The binder covers a patch where a helix and several strands of the target lie together, offering both nonpolar side chains and an exposed strand edge. The target is a C-type lectin domain-containing protein from Capitella teleta, possibly just one domain of it, and the binder is a 68-residue miniprotein. All structures and binding effects described here are model predictions, not laboratory measurements.

Target sequence: MGGSCYLINHDKLTWEEARENCKDVDADLASITGTNDQSYITALVKSMTGSSSYWTGGNDLDQESGWKWSDGSPFAYFYWADGEPNDAGGEEWCIEVETGKDAKWNDHHCTEPRASICKKSGV

Starting binder: EVLKEKEIKVPLEDLEDFLSFVSENPPSNLRLWFDIDGESNTITVTIEDPDEEELDKFYRLIEPFALQ

Modelled complex:
């Protein structure tokens, strides 16, 4: 179908800072809406060095609507790592992918600095 | 302020080597966008930089990865 372009930001930023960085380049944090999105993100982050965790657009900041993608894409595909979501204290806010878990999803405190993945419509 | 662009198509089978090379030779201000086409087994890398001279330098470094 229509392609998406991805940019990897290696600066470790909070989820909100990472989202602003993506917005500055006319993108949003990456949504993962199916196996194609997941496969592409997996390929990109597994070969990179320096970071093992990357923010996506997944978040539960509203807390009333459940998990959402910041770009508004439907949240209907799931690729959680074993035992996730499981954030300490029972509050789950933002989704990262972890390269050591084959880029599966982990819920993590949104204020923790991570590398990030931006996504926009294909050029 | 205005970004200049160049594109390069890389075989998807070479993605891992390409990304390792970029990780070892990171551009300082240049942006890389990756458009992966699993159907054609290619990745289109768009490089952007407001400084055309820096863009050309990096393009020449990655050109050996170009689809032949």

At the outset, the binder's first helix rests on the target helix carrying Ala43, Leu44 and Ser47, while its second strand pairs with the target's backbone at Tyr6. Each mutant is built on and compared with the template, the best design so far. Mutations are always in the binder, and the residues they contact are the target's.

## Two acidic substitutions

What do L19D and D35E do? Leu19, in the first helix, packs against the target's Leu44 and Ser47, and Asp35, in the second strand, against Cys5.

The calculation favors the pair, which becomes the template. Asp19 lies against Met48 and hydrogen-bonds to both the side chain and backbone of Thr49, while Glu35 stays on Cys5. The new polar contacts probably explain the gain, though neither mutation is tested alone.

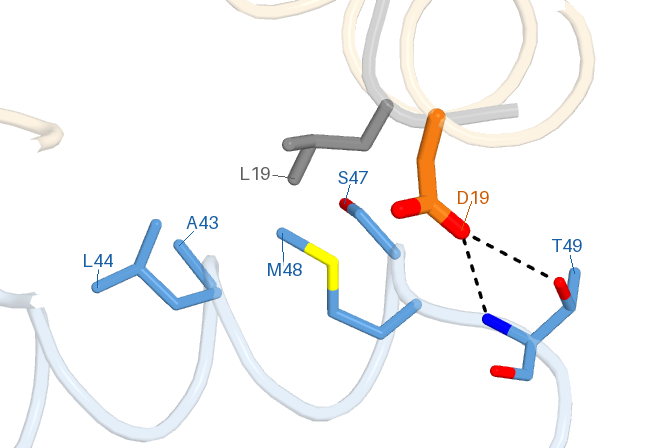
L19D near target Leu44, Ser47, Met48 and Thr49, with the old side chain gray, the new one orange and target residues blue. Each close-up shows one of several predicted models, with close polar atoms joined by dashes; the text goes by what most predictions agree on, which may be fewer bonds.

## A ring at position 15

How does L15F fare with G38E and I43L? Helical Leu15 sits on the target's Leu44, Ser47 and Met48. Gly38, in a loop, has no steady contact, and third-strand Ile43 grazes Leu44.

Together they are expected to hurt. Phe15 and Leu43 keep the same partners and Glu38 brushes Tyr40, but binder Asp19 loses its bond to the Thr49 side chain. The larger ring may disturb how the helix sits.

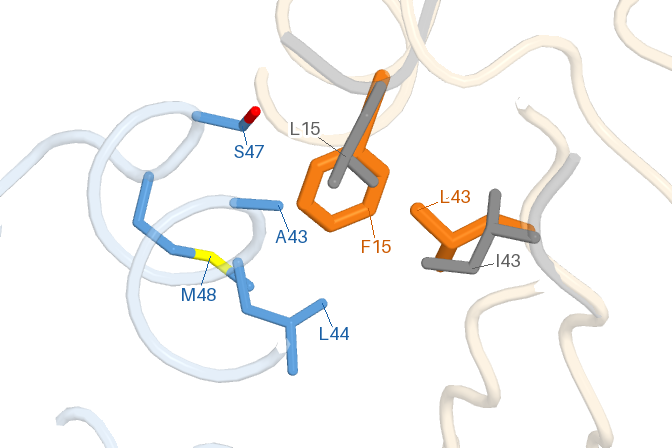
L15F and I43L beside target Ala43, Leu44, Ser47 and Met48.

## Methionine and two bases

What follows from L15M, S23K and F34R? Leu15 and Phe34 both pack on the target's Leu44 and Met48, and Phe34 supplies the backbone pairing with Tyr6. Ser23, in the helix, just reaches Thr49.

This mutant is strongly disfavored, with no reliable bound arrangement. Putting arginine's charge among nonpolar residues is one possible cause.

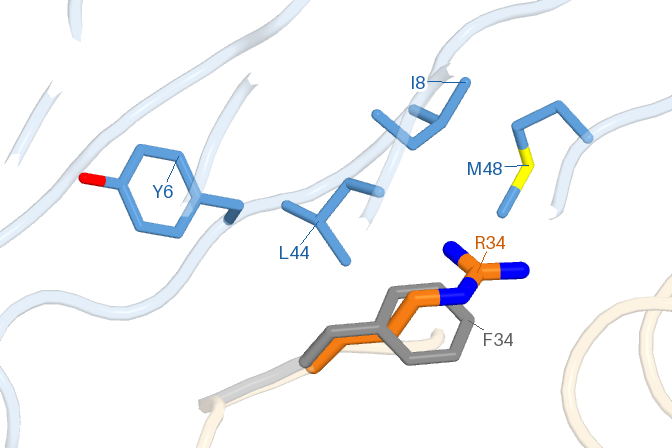
F34R with target Tyr6, Ile8, Leu44 and Met48.

## Swapping isomers

Does side-chain branching matter in L15I and I36L? Leu15 contacts the target's Leu44, Ser47 and Met48, and second-strand Ile36 contacts Tyr40 and Leu44.

The swap is expected to hurt. Ile15 only skims Ser47, and Leu36 gains a backbone hydrogen bond to Tyr40 but leaves Leu44. With both positions off Leu44, poorer packing is the likely cost.

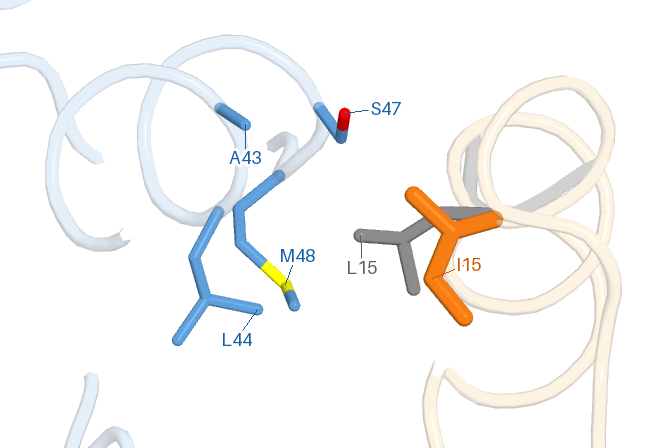
L15I facing target Ala43, Leu44, Ser47 and Met48.

## Moving a charge

What happens with L15D and R31F? Leu15 leans on the target helix, while second-strand Arg31 lies across Leu7 and Val25.

The calculation heavily disfavors them and finds no convincing complex. A carboxylate beside the target's Leu44 and Met48 could be costly, but the ring at position 31 may contribute too.

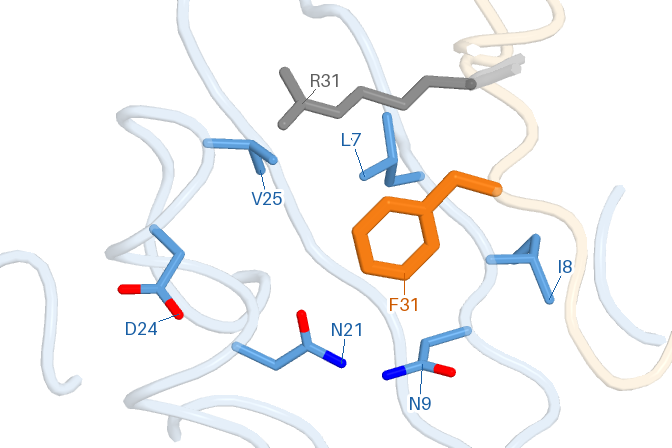
R31F near target Leu7, Asp24 and Val25.

## Larger aromatics on the strand

How do F34Y and E35W perform? Phe34 pairs with the target's Tyr6 and touches Leu44 and Met48, and Glu35 rests on Cys5.

They are disfavored. Tyr34 keeps those contacts and adds Ile8, while Trp35 spreads over Met1, Ser4 and Cys5. The contacts do not explain the decline.

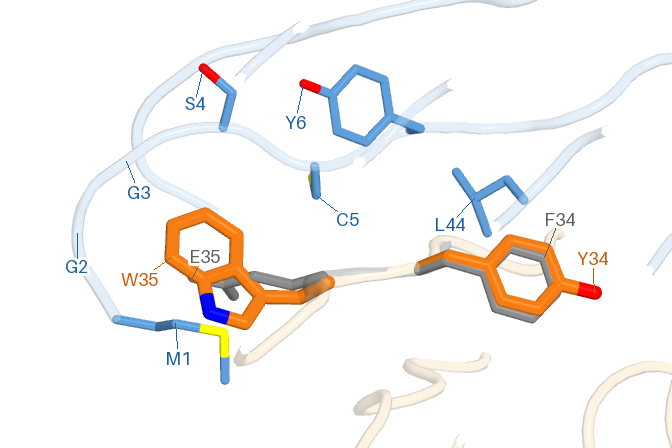
F34Y and E35W with target Met1, Ser4, Cys5, Tyr6 and Leu44.

## Helix and loop together

What comes of E16R and G38L? Helical Glu16 hardly reaches the target's Ser47, and Gly38 has no lasting partner.

These are expected to help, and both enter the template. Arg16 packs on Ser47 and hydrogen-bonds to the Lys46 backbone, and Leu38 settles on Ser39 and Tyr40. Arginine suits the exposed carbonyls at a helix end, and leucine suits an aromatic neighbor, so either could outweigh binder Phe34 slipping off Met48.

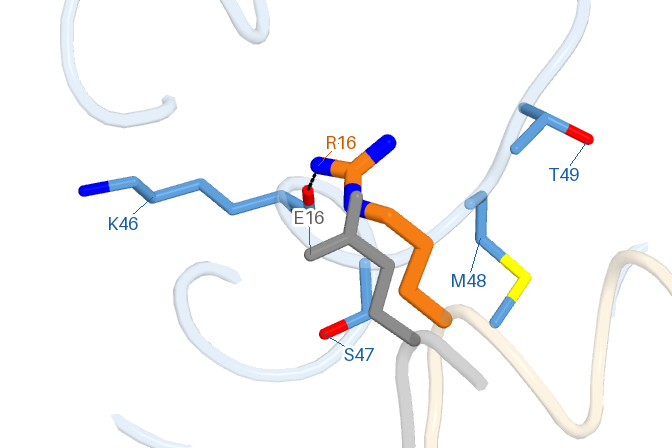
E16R alongside target Lys46, Ser47, Met48 and Thr49.

## One amide, two shorter chains

What about L15Q, E35D and L38V? Leu15 covers the target's Leu44, Ser47 and Met48, Glu35 touches Met1 and Cys5, and Leu38 touches Ser39 and Tyr40.

The combination is expected to hurt badly, and its placement on the target is uncertain. Losing both leucines may remove too much packing at once.

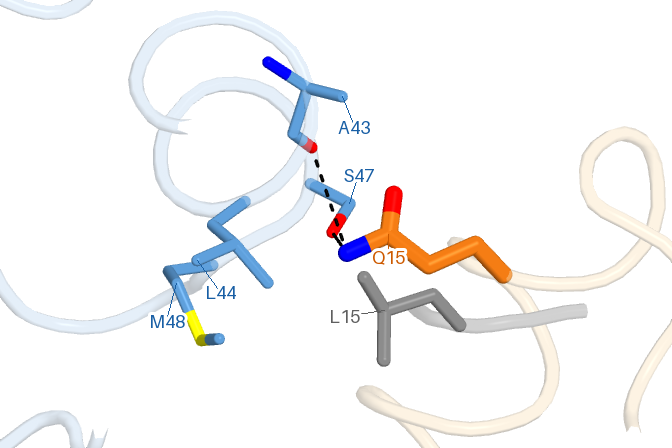
L15Q next to target Leu44, Ser47 and Met48.

## The loop and the third strand

How does the design respond to L38N and E48F? Leu38 lies on the target's Ser39 and Tyr40, and the binder's third-strand Glu48 forms a salt bridge with Lys120.

The calculation strongly disfavors this mutant and cannot place it confidently. Asparagine offers less nonpolar surface and phenylalanine cannot form a salt bridge, so either loss might be responsible.

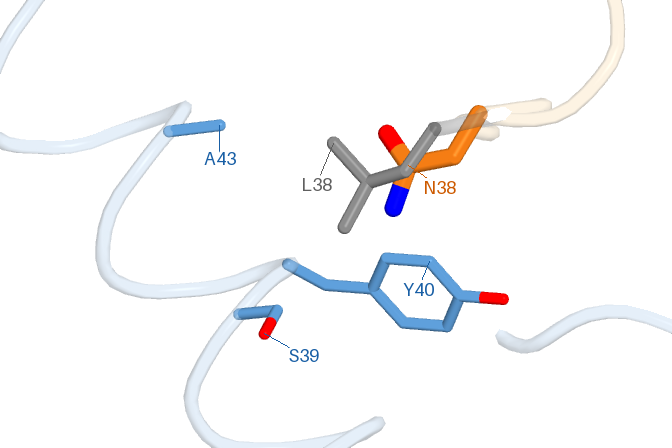
L38N by target Ser39, Tyr40 and Ala43.

## Positive charges on the strand

What is the effect of F34R and E35K? Phe34 pairs with the target's Tyr6 and packs on Leu44, while Glu35 meets Met1 and Cys5.

A large setback is expected. Arg34 retains both contacts, and Lys35 touches Gly3 and Cys5. In the binder's helix, however, Leu15 leaves Met48, and Asp19 trades its Thr49 bonds for one to Ser47. Accommodating the charges may shift that helix.

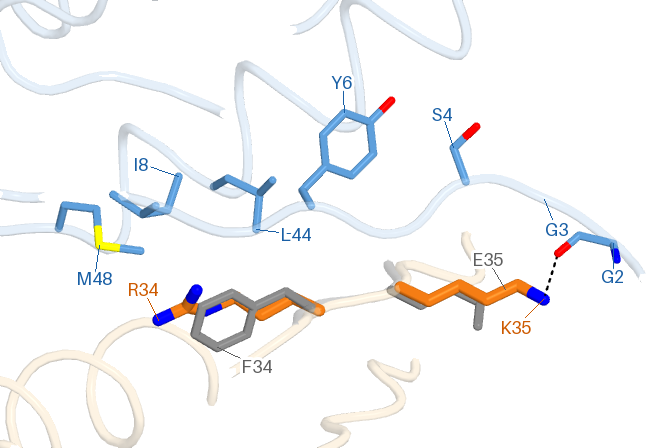
F34R and E35K with target Gly3, Tyr6, Leu44 and Met48.

## Two aliphatic substitutions

Where do D19L and F34V lead? Asp19 hydrogen-bonds to the target's His10 and Thr49 and lies on Met48. Phe34 contacts Tyr6 and Leu44.

They are sharply disfavored, with no dependable binding mode. Leucine cannot make the aspartate's bonds, but the starting design docks with Leu19, so the short valine may share the blame.

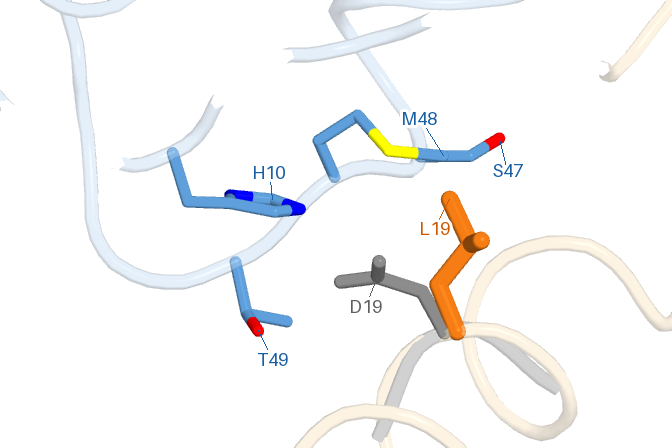
D19L, overlaid on the template's pose, with target His10, Ser47, Met48 and Thr49.

## Along the second strand

What do L32I, E35Q and I36V change? Leu32 grazes the target's Tyr6 and Leu7, Glu35 touches Met1 and Cys5, and Ile36 packs on Tyr6 and Tyr40.

The calculation favors the trio, and all are carried forward. Ile32 remains peripheral, Gln35 keeps Cys5, and Val36 sits on Tyr40 and Leu44. Binder Phe34 also regains Met48. The strand may fit more snugly, though no single mutation can be credited.

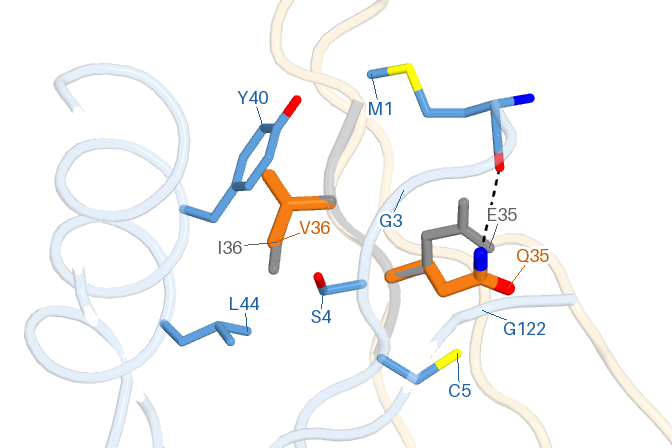
E35Q and I36V with target Met1, Cys5, Tyr40 and Leu44.

## Two phenylalanines

How do L15F and V36F fit? Leu15 and Val36 share the target's Leu44, with Leu15 also on Ser47 and Met48, and Val36 on Tyr40.

They are expected to hurt considerably. Both rings keep those partners, and Phe36 adds Ala43. Yet binder Leu12 loses Ala43, and Asp19 loses its bonds to His10 and the Thr49 side chain. As in the earlier L15F mutant, bulk may displace the helix.

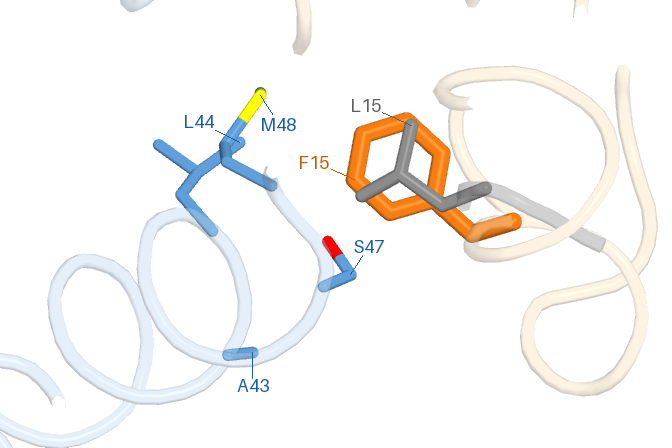
L15F against target Ala43, Leu44, Ser47 and Met48.

## Positions 20 and 35

Do S20E and Q35M make a difference? Helical Ser20 brushes the target's Thr49, and Gln35 rests on Cys5.

The calculation shows no real preference, so the template stays. Glu20 and Met35 make the same contacts as before, suggesting some latitude at both positions.

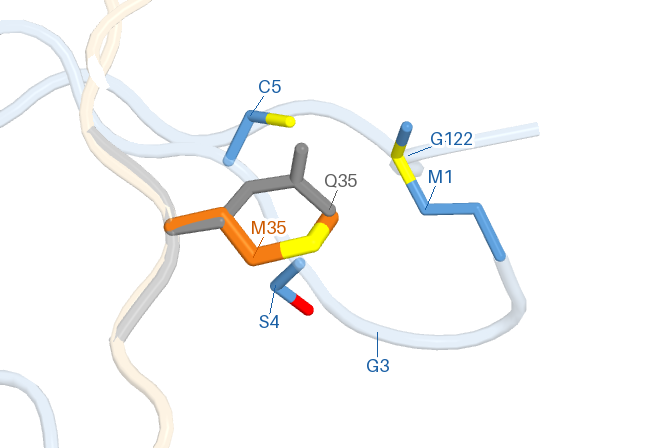
Q35M near target Met1, Ser4 and Cys5.

## Two residues out of contact

What do L3M and S23Q do? Neither Leu3, in a loop, nor Ser23, in the helix, steadily touches the template's target surface.

The pair is expected to help and joins the template. Met3 stays out of contact, but Gln23 packs on the target's His10 and hydrogen-bonds to Thr49's side chain and backbone. Its longer reach is the likely benefit, even though binder Asp19 gives up the Thr49 side chain.

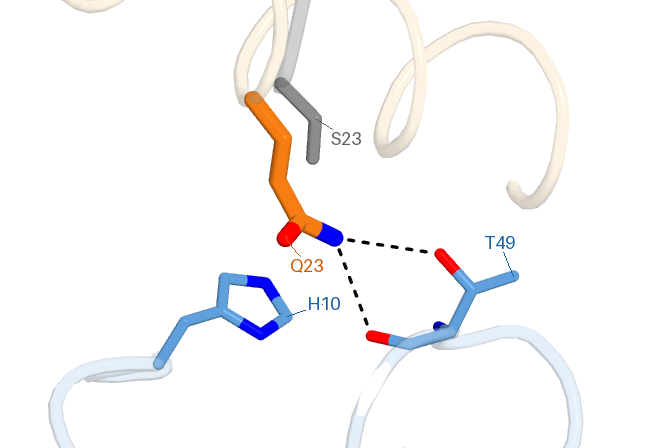
S23Q with target His10 and Thr49.

## Three contacts at once

How do L15N, R31L and F34L compare? Leu15 packs on the target's Leu44, Ser47 and Met48. Arg31 touches Val25 and forms a salt bridge with Asp26. Phe34 pairs with Tyr6 and touches Ile8, Leu44 and Met48.

The predicted outcome is about even, and the template is kept. Asn15 hydrogen-bonds to the Leu44 backbone, Leu31 covers Leu7 and Val25, and Leu34 retains Tyr6 and Leu44. Binder Arg16 and Gln23 find new hydrogen bonds while others in the helix lapse. Gains plausibly offset losses, so position 15 need not always be nonpolar.

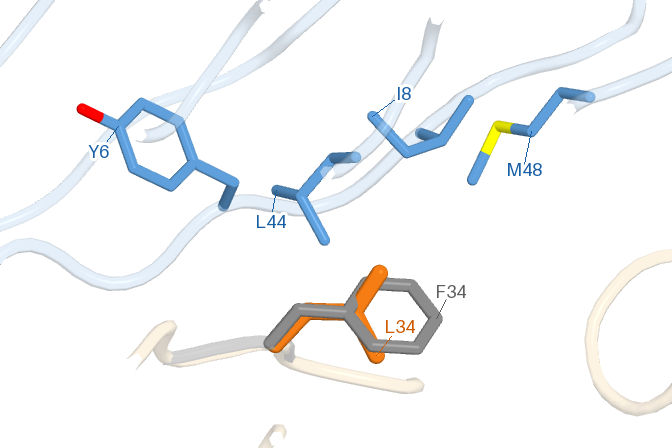
F34L among target Tyr6, Ile8, Leu44 and Met48.

## Glutamates in the helix

What results from L15E and D19E? Leu15 lies on the target's Leu44, Ser47 and Met48, while Asp19 touches Met48 and bonds to His10 and the Thr49 backbone.

The mutant is strongly disfavored. Glu15 keeps only Leu44, and Glu19 holds His10 and Met48 but loses Thr49. Binder Gln23 also loses Thr49, and Arg31 its salt bridge. Charge at position 15 and extra length at 19 may both unsettle the interface.

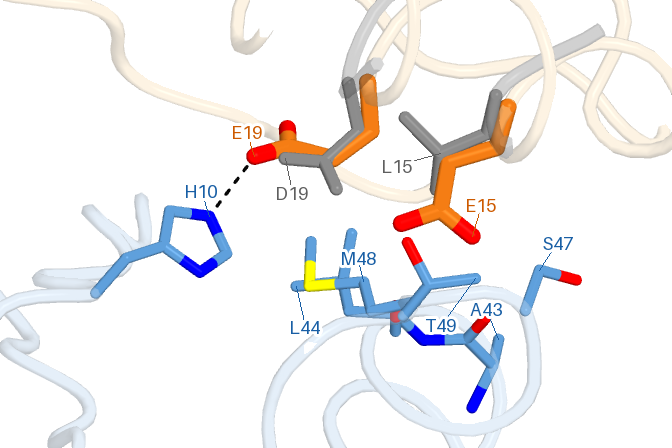
L15E and D19E with target His10, Leu44, Met48 and Thr49.

## Positions 1, 20 and 33

What happens with E1H, S20T and W33Q? Terminal Glu1 has no steady contact, and Ser20 grazes the target's Thr49. Second-strand Trp33 spans Cys5, Tyr6, Leu7, Val25, Ala27 and Lys120.

These are expected to hurt greatly. His1 and Thr20 change no contacts, but Gln33 keeps only Cys5 and Leu7, and binder Arg31 ends up near the like-charged Lys120. Losing the broad indole ring is the most likely cause.

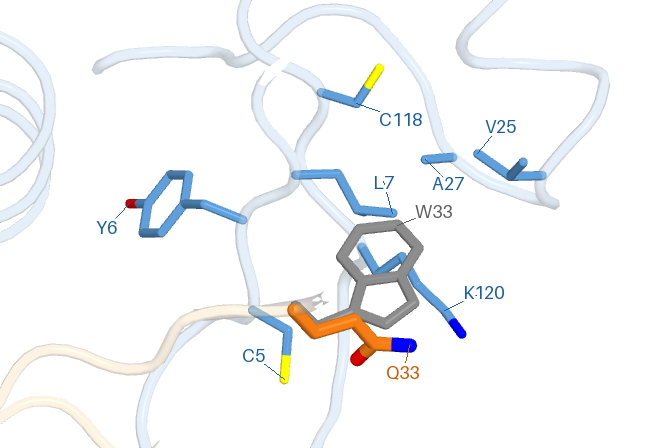
W33Q with target Cys5, Tyr6, Leu7, Val25, Ala27 and Lys120.

## What this target wants

The best design is the template formed by adding L3M and S23Q. It also carries E16R, L19D, L32I, D35Q, I36V and G38L relative to the start, over which it is strongly favored, and its interface is confidently predicted.

Final binder: EVMKEKEIKVPLEDLRDFDSFVQENPPSNLRIWFQVDLESNTITVTIEDPDEEELDKFYRLIEPFALQ

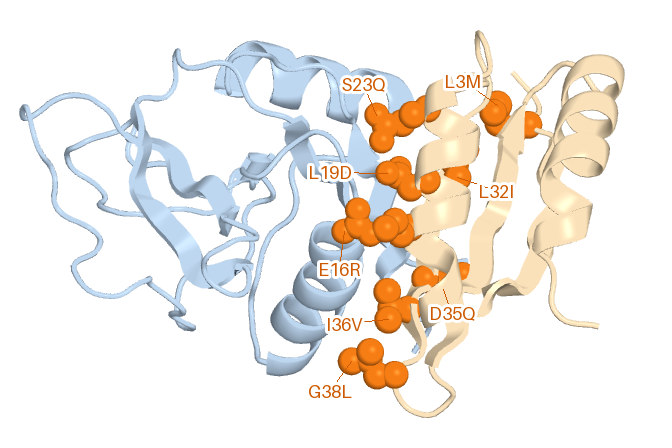
The final complex, with the target pale blue, the binder pale orange and side chains that differ from the start as orange spheres.

Since every mutant combines mutations, preferences at single positions are inferences. The predictions favor a binder strand paired with the target's Tyr6, with a broad aromatic at position 33 and phenylalanine, or possibly leucine, at 34. Position 35 accepts glutamine or methionine. Around the target's Tyr40 and Leu44, they favor modest nonpolar side chains: Leu15, Val36 and Leu38, although asparagine at 15 is tolerated in one combination.

Toward the target's Lys46, Thr49 and His10, they favor hydrogen bonding from binder Arg16, Asp19 and Gln23. Binder Arg31 and Glu48 complement the target's Asp26 and Lys120, though the first of these salt bridges appears replaceable.

The predictions argue against acids at position 15, arginine or valine at 34, phenylalanine at 15 or 36, and giving up Trp33. Extra bulk that adds contacts is not enough, especially when it costs the binder's helix its hydrogen bonds to the target's Thr49.